Editing a minibinder against a MarR family regulator

The target is a MarR family winged helix-turn-helix transcriptional regulator from Kiloniella.

Target sequence: MPLNPTDVTSCTCAGLRKATRLISQNYDATLKPSGLKATQYTLLATVHKTGALPMKQLASVLGMDRTTLTRNLKPVIHKGFIQNETDTDQRIRLVRITKEGTRALHEATPLWQVAQNRAIEVLGQKNWNSLMLVIDKISSEEE

Starting binder: SNLFEEIFDIVMTTKDPDEAEDLVSSYLLGRFAPSDDDDEEMMALFEAALAFMESLIAYLRRNQ

The predicted pose of the binder on its target:
Amino acid sequence: MPLNPTDVTSCTCAGLRKATRLISQNYDATLKPSGLKATQYTLLATVHKTGALPMKQLASVLGMDRTTLTRNLKPVIHKGFIQNETDTDQRIRLVRITKEGTRALHEATPLWQVAQNRAIEVLGQKNWNSLMLVIDKISSEEE
Amino acid sequence: SNLFEEIFDIVMTTKDPDEAEDLVSSYLLGRFAPSDDDDEEMMALFEAALAFMESLIAYLRRNQ
């Protein structure tokens, strides 16, 4: 399937934005009973995996600048799922998942798995594997 | 209140730009209430505060 690289309909940037929008809509729809958007699920899952981190380190893990991370943290902090408080022993401010956030994450995970399985089914295993490799390559070049 | 004055004070009293950015971000996350999320004017103020912080941090990085 050869595409003309000078054709505006074959723009890498536009294609990725469209794919992200369409996939996010599907994950958001599937996650709706959980009350979490796909981005919020990913944020909770990441903080749960890393444990408590300073803002700078968490931003690095997520591939976000600090202003983007602050925007994403605000609604989940307001829901009580994440907190950003000083560790009195370390005198540093840490972002951590709360008990309420862990419960919300665990309740949402089966729905996330449904969305993930559907995405793999639609793409096919081979294409999904190739997509993950492309994503990894892009991520490596941003380091 | 004096949202922008507090941001300015945090940045200018903190010598390290990375620490300042973390402190201001933490301040902003505590300064806005859950009810503000649905208020268009408060969300615009939040975005303005983030932009102000980034400008001050950029200035601090340039003028070690």
């Amino acid at each position: 399937m050869p595409l003309n690289p000078t054709d505006v309909t074959s723009c890498t940037c536009a294609g990725l934005r469209k794919a992200t929008r369409l996939i996010s809509q599907n994950y958001d729809a599937t996650l709706k009973p959980s009350g979490l958007k796909a981005t919020q699920y990913t944020l909770l899952a990441t903080v749960h995996k890393t444990g408590a981190l300073p803002m700078k380190q968490l931003a690095s893990v997520l591939g976000m600048d600090r202003t983007t991370l602050t925007r994403n943290l605000k609604p989940v902090i307001h829901k009580g799922f994440i907190q950003n408080e000083t560790d009195t022993d370390q005198r540093i401010r840490l972002v951590r998942i709360t008990k309420e956030g862990t419960r919300a994450l665990h309740e949402a995970t089966p729905l996330w798995q449904v969305a993930q399985n559907r995405a793999i089914e639609v793409l096919g295993q081979k294409n999904w594997n190739s997509l993950m490799l492309v994503i990894d390559k892009i991520s490596s070049e941003e380091e | 209140s004096n949202l922008f004055e507090e941001i300015f004070d945090i940045v200018m009293t903190t010598k390290d730009p990375d620490e300042a950015e973390d402190l201001v971000s933490s301040y902003l996350l505590g300064r806005f209430a859950p009810s503000d999320d649905d208020d268009e004017e408060m969300m615009a103020l939040f975005e303005a505060a983030l932009a102000f912080m980034e400008s001050l941090i950029a200035y601090l990085r340039r003028n070690q």

All structures and binding outcomes here are computed, not measured.

What happens when the binder takes Phe32Leu and Leu50Lys together? Phe32 touches the target's Lys74 and His78, while Leu50 rests against its Thr67, Thr70 and Arg71. Result: the pair is predicted to weaken binding greatly, leaving no reliable pose. A lysine beside Arg71 could be repelled, but either edit may be responsible.

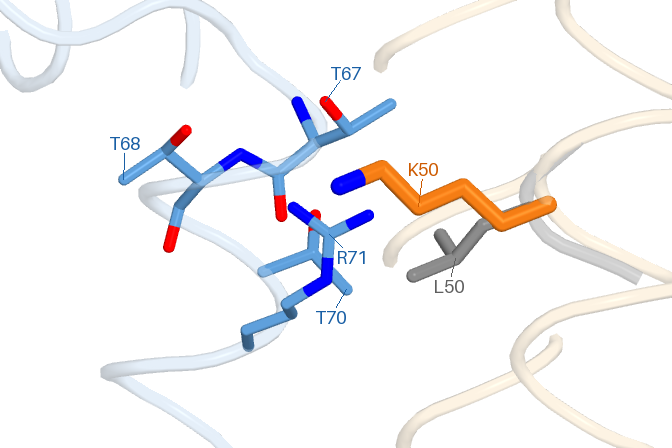
Leu50Lys, overlaid on the earlier design's pose, with the old side chain gray, the new one orange and target Thr67, Thr68, Thr70 and Arg71 blue. Each close-up shows one of several predicted models, with close polar atoms joined by dashes; the text counts only contacts that most of the models share.

How do Leu23Lys and Glu47Val fare? Binder Leu23 only grazes the target's Arg93, and Glu47 forms a salt bridge with its Arg71. Result: this is a far poorer predicted binder, with uncertain placement. Adding a positive charge and removing a negative one plausibly suits these arginines badly.

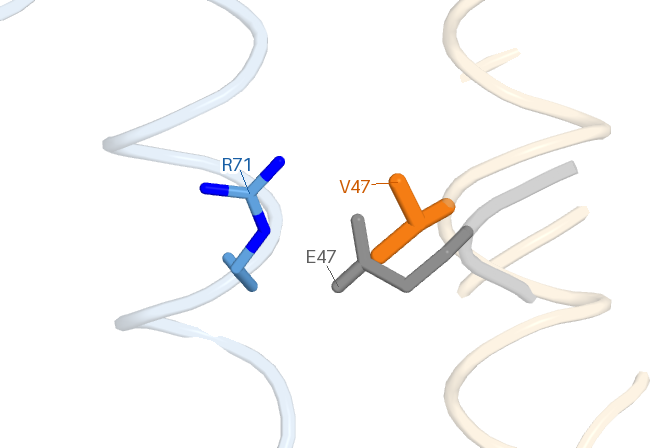
Glu47Val beside target Arg71.

What about Phe46Tyr with Leu50His? Both original side chains lie against the target's Thr70 and Arg71, with Phe46 also reaching Lys74 and Leu50 reaching Thr67. Result: affinity is expected to fall sharply, and no dependable complex emerges. Both replacements bring polar atoms into what is probably a snug hydrophobic contact.

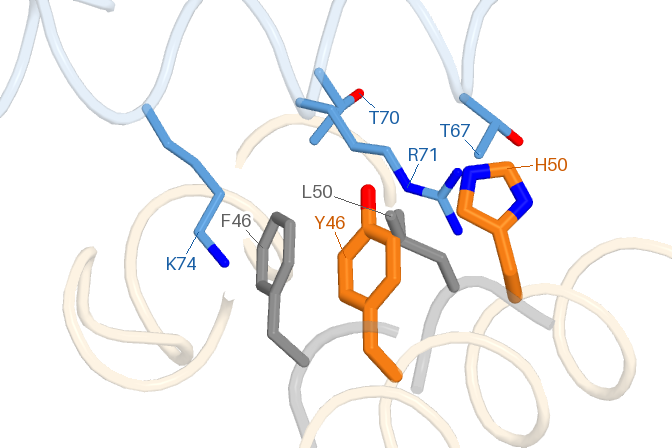
Phe46Tyr and Leu50His with target Thr67, Thr70, Arg71 and Lys74.

What does Ser25Gln do? This serine in binder helix 2 touches the target's Met55 and hydrogen-bonds to its Thr70. Result: the edit is predicted to be harmful. Glutamine keeps both contacts and also leans on Arg66 and Thr70, but the binder's Phe46 and Leu50 lose Thr70. The longer side chain seems to crowd them out.

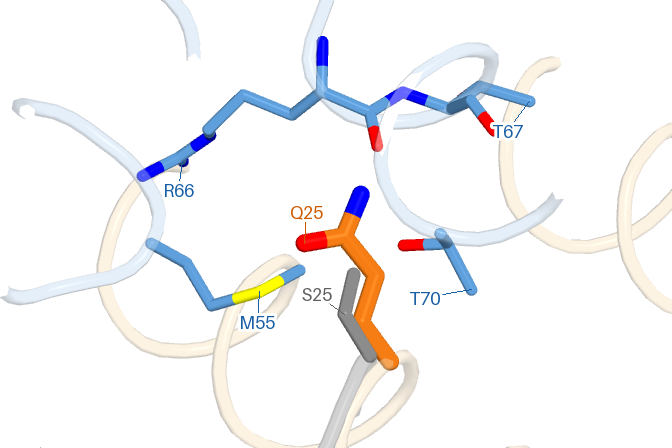
Ser25Gln among target Met55, Arg66, Thr67 and Thr70.

How does Phe46Tyr behave alone? The ring projects from binder helix 3 onto the target's Thr70, Arg71 and Lys74. Result: the variant is far inferior by the score and has no trustworthy pose. One added hydroxyl is enough, perhaps because it lacks room or a hydrogen-bond partner.

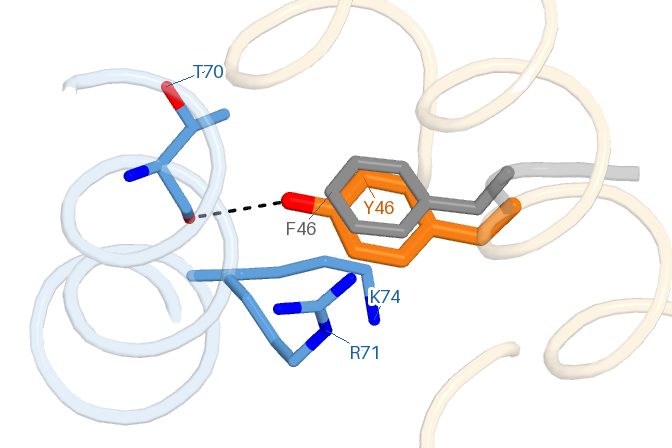
Phe46Tyr against target Thr70, Arg71 and Lys74.

And Leu50Val alone? The leucine, a turn further along the helix, covers the target's Thr67, Thr70 and Arg71. Result: predicted binding weakens drastically, and the pose becomes uncertain. Valine is hydrophobic too, but shorter and less suited to helices, so leucine's shape probably matters.

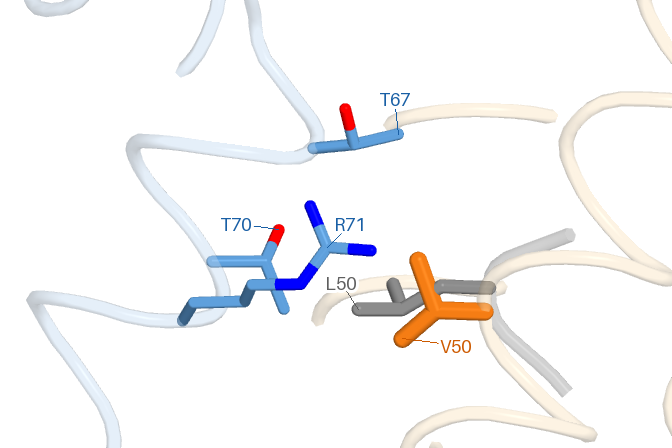
Leu50Val near target Thr67, Thr70 and Arg71.

What comes of Asp36Glu? Asp36, in the binder loop between helices 2 and 3, has no lasting target contact. Result: the edit is expected to enhance affinity, and the variant becomes the incumbent. Glu36 hydrogen-bonds to the target's His78, as do the backbones of binder Ala33 and Pro34, replacing bonds from Phe32 and Asp37. Ala33 also settles against target Ile77, while Pro34 stops packing against His78. The gain may come from this rearrangement rather than any single bond.

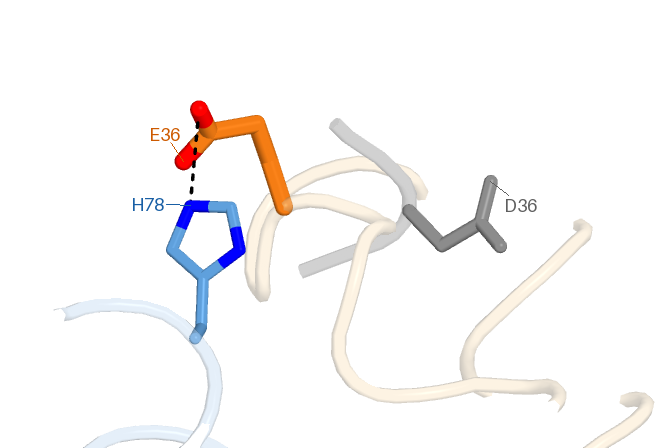
Asp36Glu beside target His78.

Does Glu54Asp change anything? Glu54, on binder helix 3, touches and hydrogen-bonds to the target's Thr67. Result: it is predicted to be harmless but no help, so the incumbent stays. Aspartate makes the same contacts, suggesting that either length serves, though binder Phe32 slips off target Lys74.

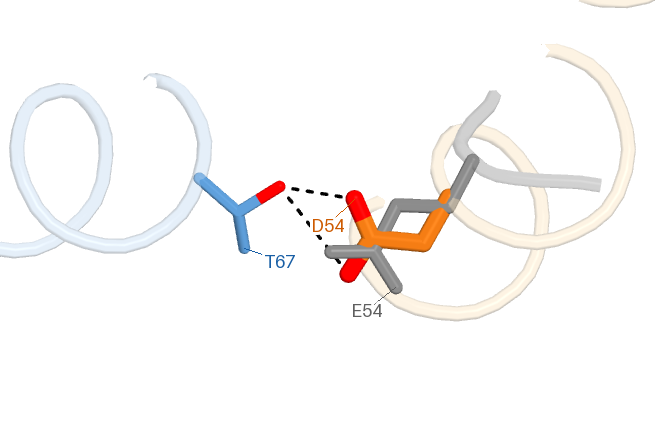
Glu54Asp next to target Thr67.

What is the effect of Glu19Asp? On binder helix 2, Glu19 forms a salt bridge with the target's Arg91. Result: superior by the score, this variant is the new incumbent. Asp19 holds no steady target contact; elsewhere, binder Ser25 gains packing against Met55 and Phe32 leaves Lys74. The bridge appears dispensable, but the contacts do not clearly explain the improvement.

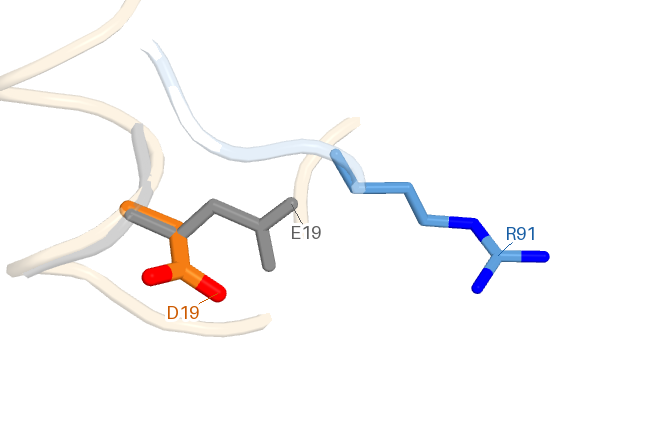
Glu19Asp with target Arg91.

How does Arg61Lys compare? Arg61, near the binder's C-terminus, sits close to another positive charge, the target's Arg66. Result: predicted affinity is essentially unchanged, and Arg61 stays. Lysine makes no persistent contact, and binder Ser25 loses touch with target Met55. Any repulsion here is probably minor.

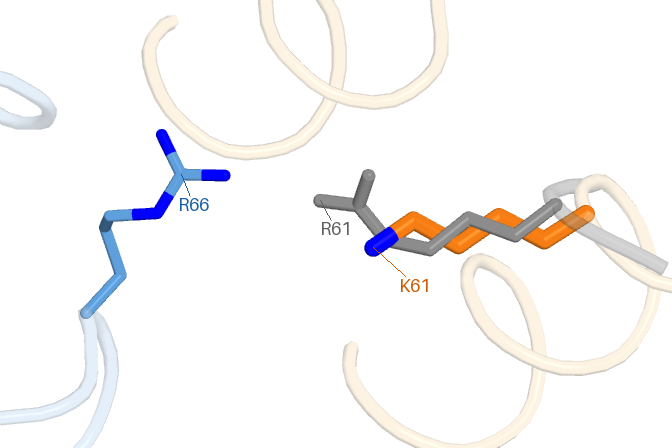
Arg61Lys near target Arg66.

What does Phe46Tyr do in the present incumbent, which carries Asp19 and Glu36? Before the edit, the ring still lies on the target's Thr70, Arg71 and Lys74. Result: it is again predicted to be very harmful, with no credible pose. The gains elsewhere apparently cannot offset a hydroxyl here.

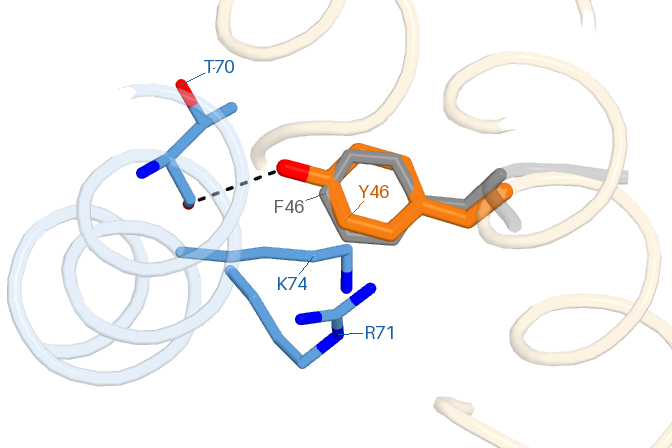
Phe46Tyr with target Thr70, Arg71 and Lys74.

What follows from Glu21Asp plus Leu23His? Binder Glu21 lies along the target's Arg66 and forms a salt bridge with it, while Leu23 now rests on its Arg93. Result: the combination is expected to reduce affinity greatly. Asp21 retains both interactions, but His23 leaves Arg93 and merely brushes Arg91. The binder's Asp18 and Asp22 also lose packing and a hydrogen bond, respectively, with target Lys56. Helix 2 may sit less well, though neither edit is tested alone.

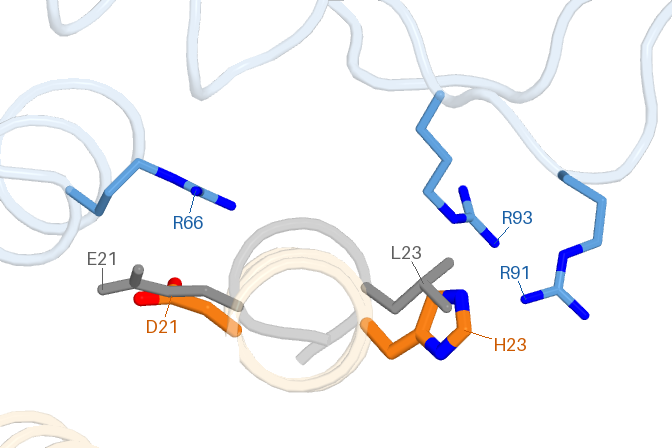
Glu21Asp and Leu23His with target Arg66, Arg91 and Arg93.

What does Glu47Gly do? The binder's glutamate both packs against the target's Arg71 and pairs with its charge. Result: this is a poorer predicted binder. Glycine hardly reaches Arg71 and tends to destabilize helices. Together with the earlier variant containing Val47, this suggests that the acidic side chain is useful.

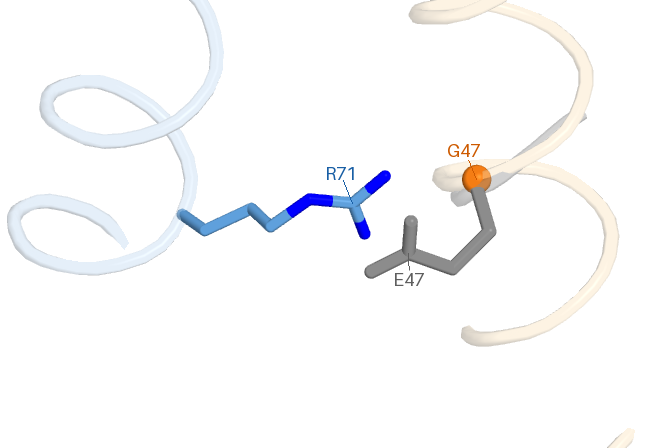
Glu47Gly beside target Arg71.

How do Glu21Met and Ser35Val work together? Binder Glu21 has its packing and salt bridge with the target's Arg66, and Ser35, in the loop, hydrogen-bonds through its backbone to target Lys74. Result: the pair is predicted to strengthen binding, and both edits enter the incumbent. Met21 lies against Arg66 without the bridge, and Val35 preserves the backbone bond. Binder Ser25 gains packing on Thr70, while Leu29 loses Met55 and Pro34 loses its bond to His78. Methionine may suit the arginine's hydrocarbon stem, but the credit cannot be divided.

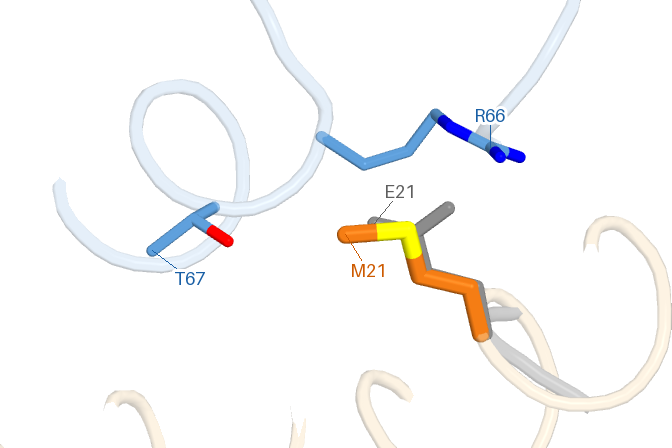
Glu21Met with target Arg66 and Thr67.

What about Leu29Asn? From binder helix 2, Leu29 nestles among the target's Thr70, Leu73, Lys74 and Ile77. Result: the variant is inferior by the score. Asparagine hydrogen-bonds to the Thr70 backbone but packs only against Ile77. Binder Ser26 also loses its bond to Asn84, and Ala33 leaves Ile77. A polar bond seems a poor trade for filling this largely hydrophobic patch.

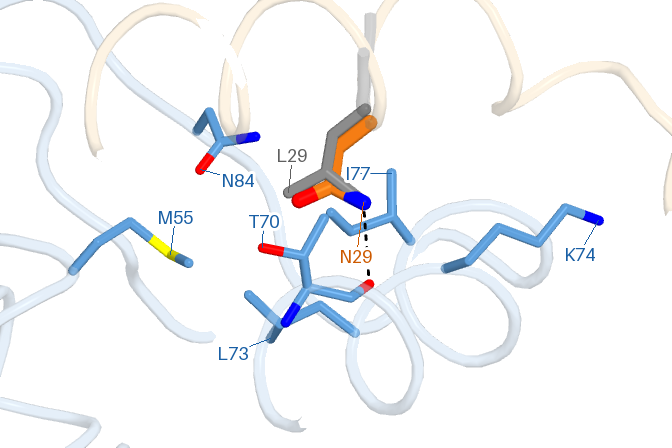
Leu29Asn among target Met55, Thr70, Leu73, Lys74, Ile77 and Asn84.

What happens on reverting with Glu36Asp? The binder's Glu36 hydrogen-bonds to the target's His78. Result: predicted binding is about the same, and the incumbent keeps Glu36. Aspartate only skims Lys74 and His78, so the side-chain bond seems to matter little in this background, despite the earlier gain.

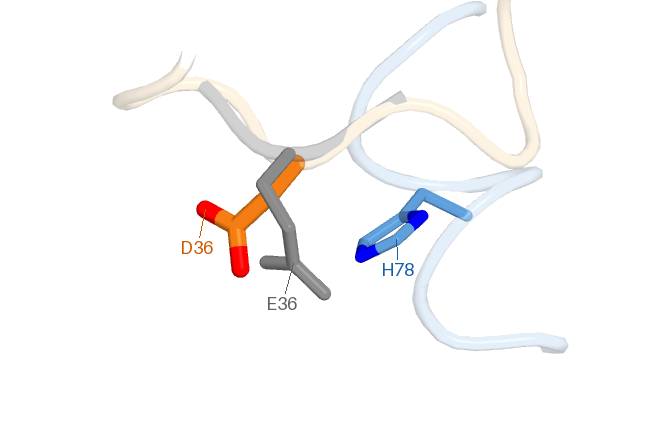
Glu36Asp beside target His78.

The best design overall carries Glu19Asp, Glu21Met, Ser35Val and Asp36Glu. It is a far better predicted binder than the start, and its interface is modelled with confidence.

Final binder: SNLFEEIFDIVMTTKDPDDAMDLVSSYLLGRFAPVEDDDEEMMALFEAALAFMESLIAYLRRNQ

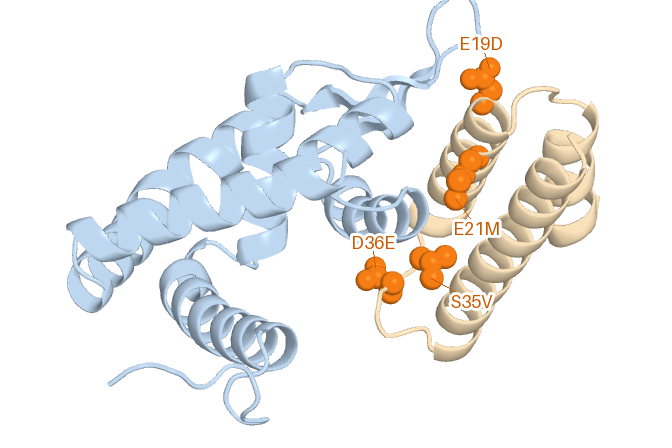
The final complex, with the target pale blue, the binder pale orange and the side chains that differ from the start as orange spheres.

What does this target want? The predictions favor hydrophobic side chains fitted against its helix from Thr67 to Ile77: leucine at binder position 29, phenylalanine at 46 and leucine at 50. They also favor a small side chain, serine, at 25 and a glutamate at 47 facing target Arg71.

Around that core, binder Asp18 and Asp22 pair with target Arg66, Asp18 also with Lys56, and Asp37 with Lys74, though none is tested by an edit. Binder Leu23 rests on Arg93, and both variants replacing it fare badly, each alongside another edit. Not every salt bridge appears necessary: the predictions favor Asp19, and Met21 together with Val35, over the originals. Positions 36, 54 and 61 tolerate conservative swaps.

The changes to avoid, by these predictions, are a hydroxyl on Phe46, a shorter side chain at 50, a polar one at 29, extra bulk at 25 and loss of the acid at 47.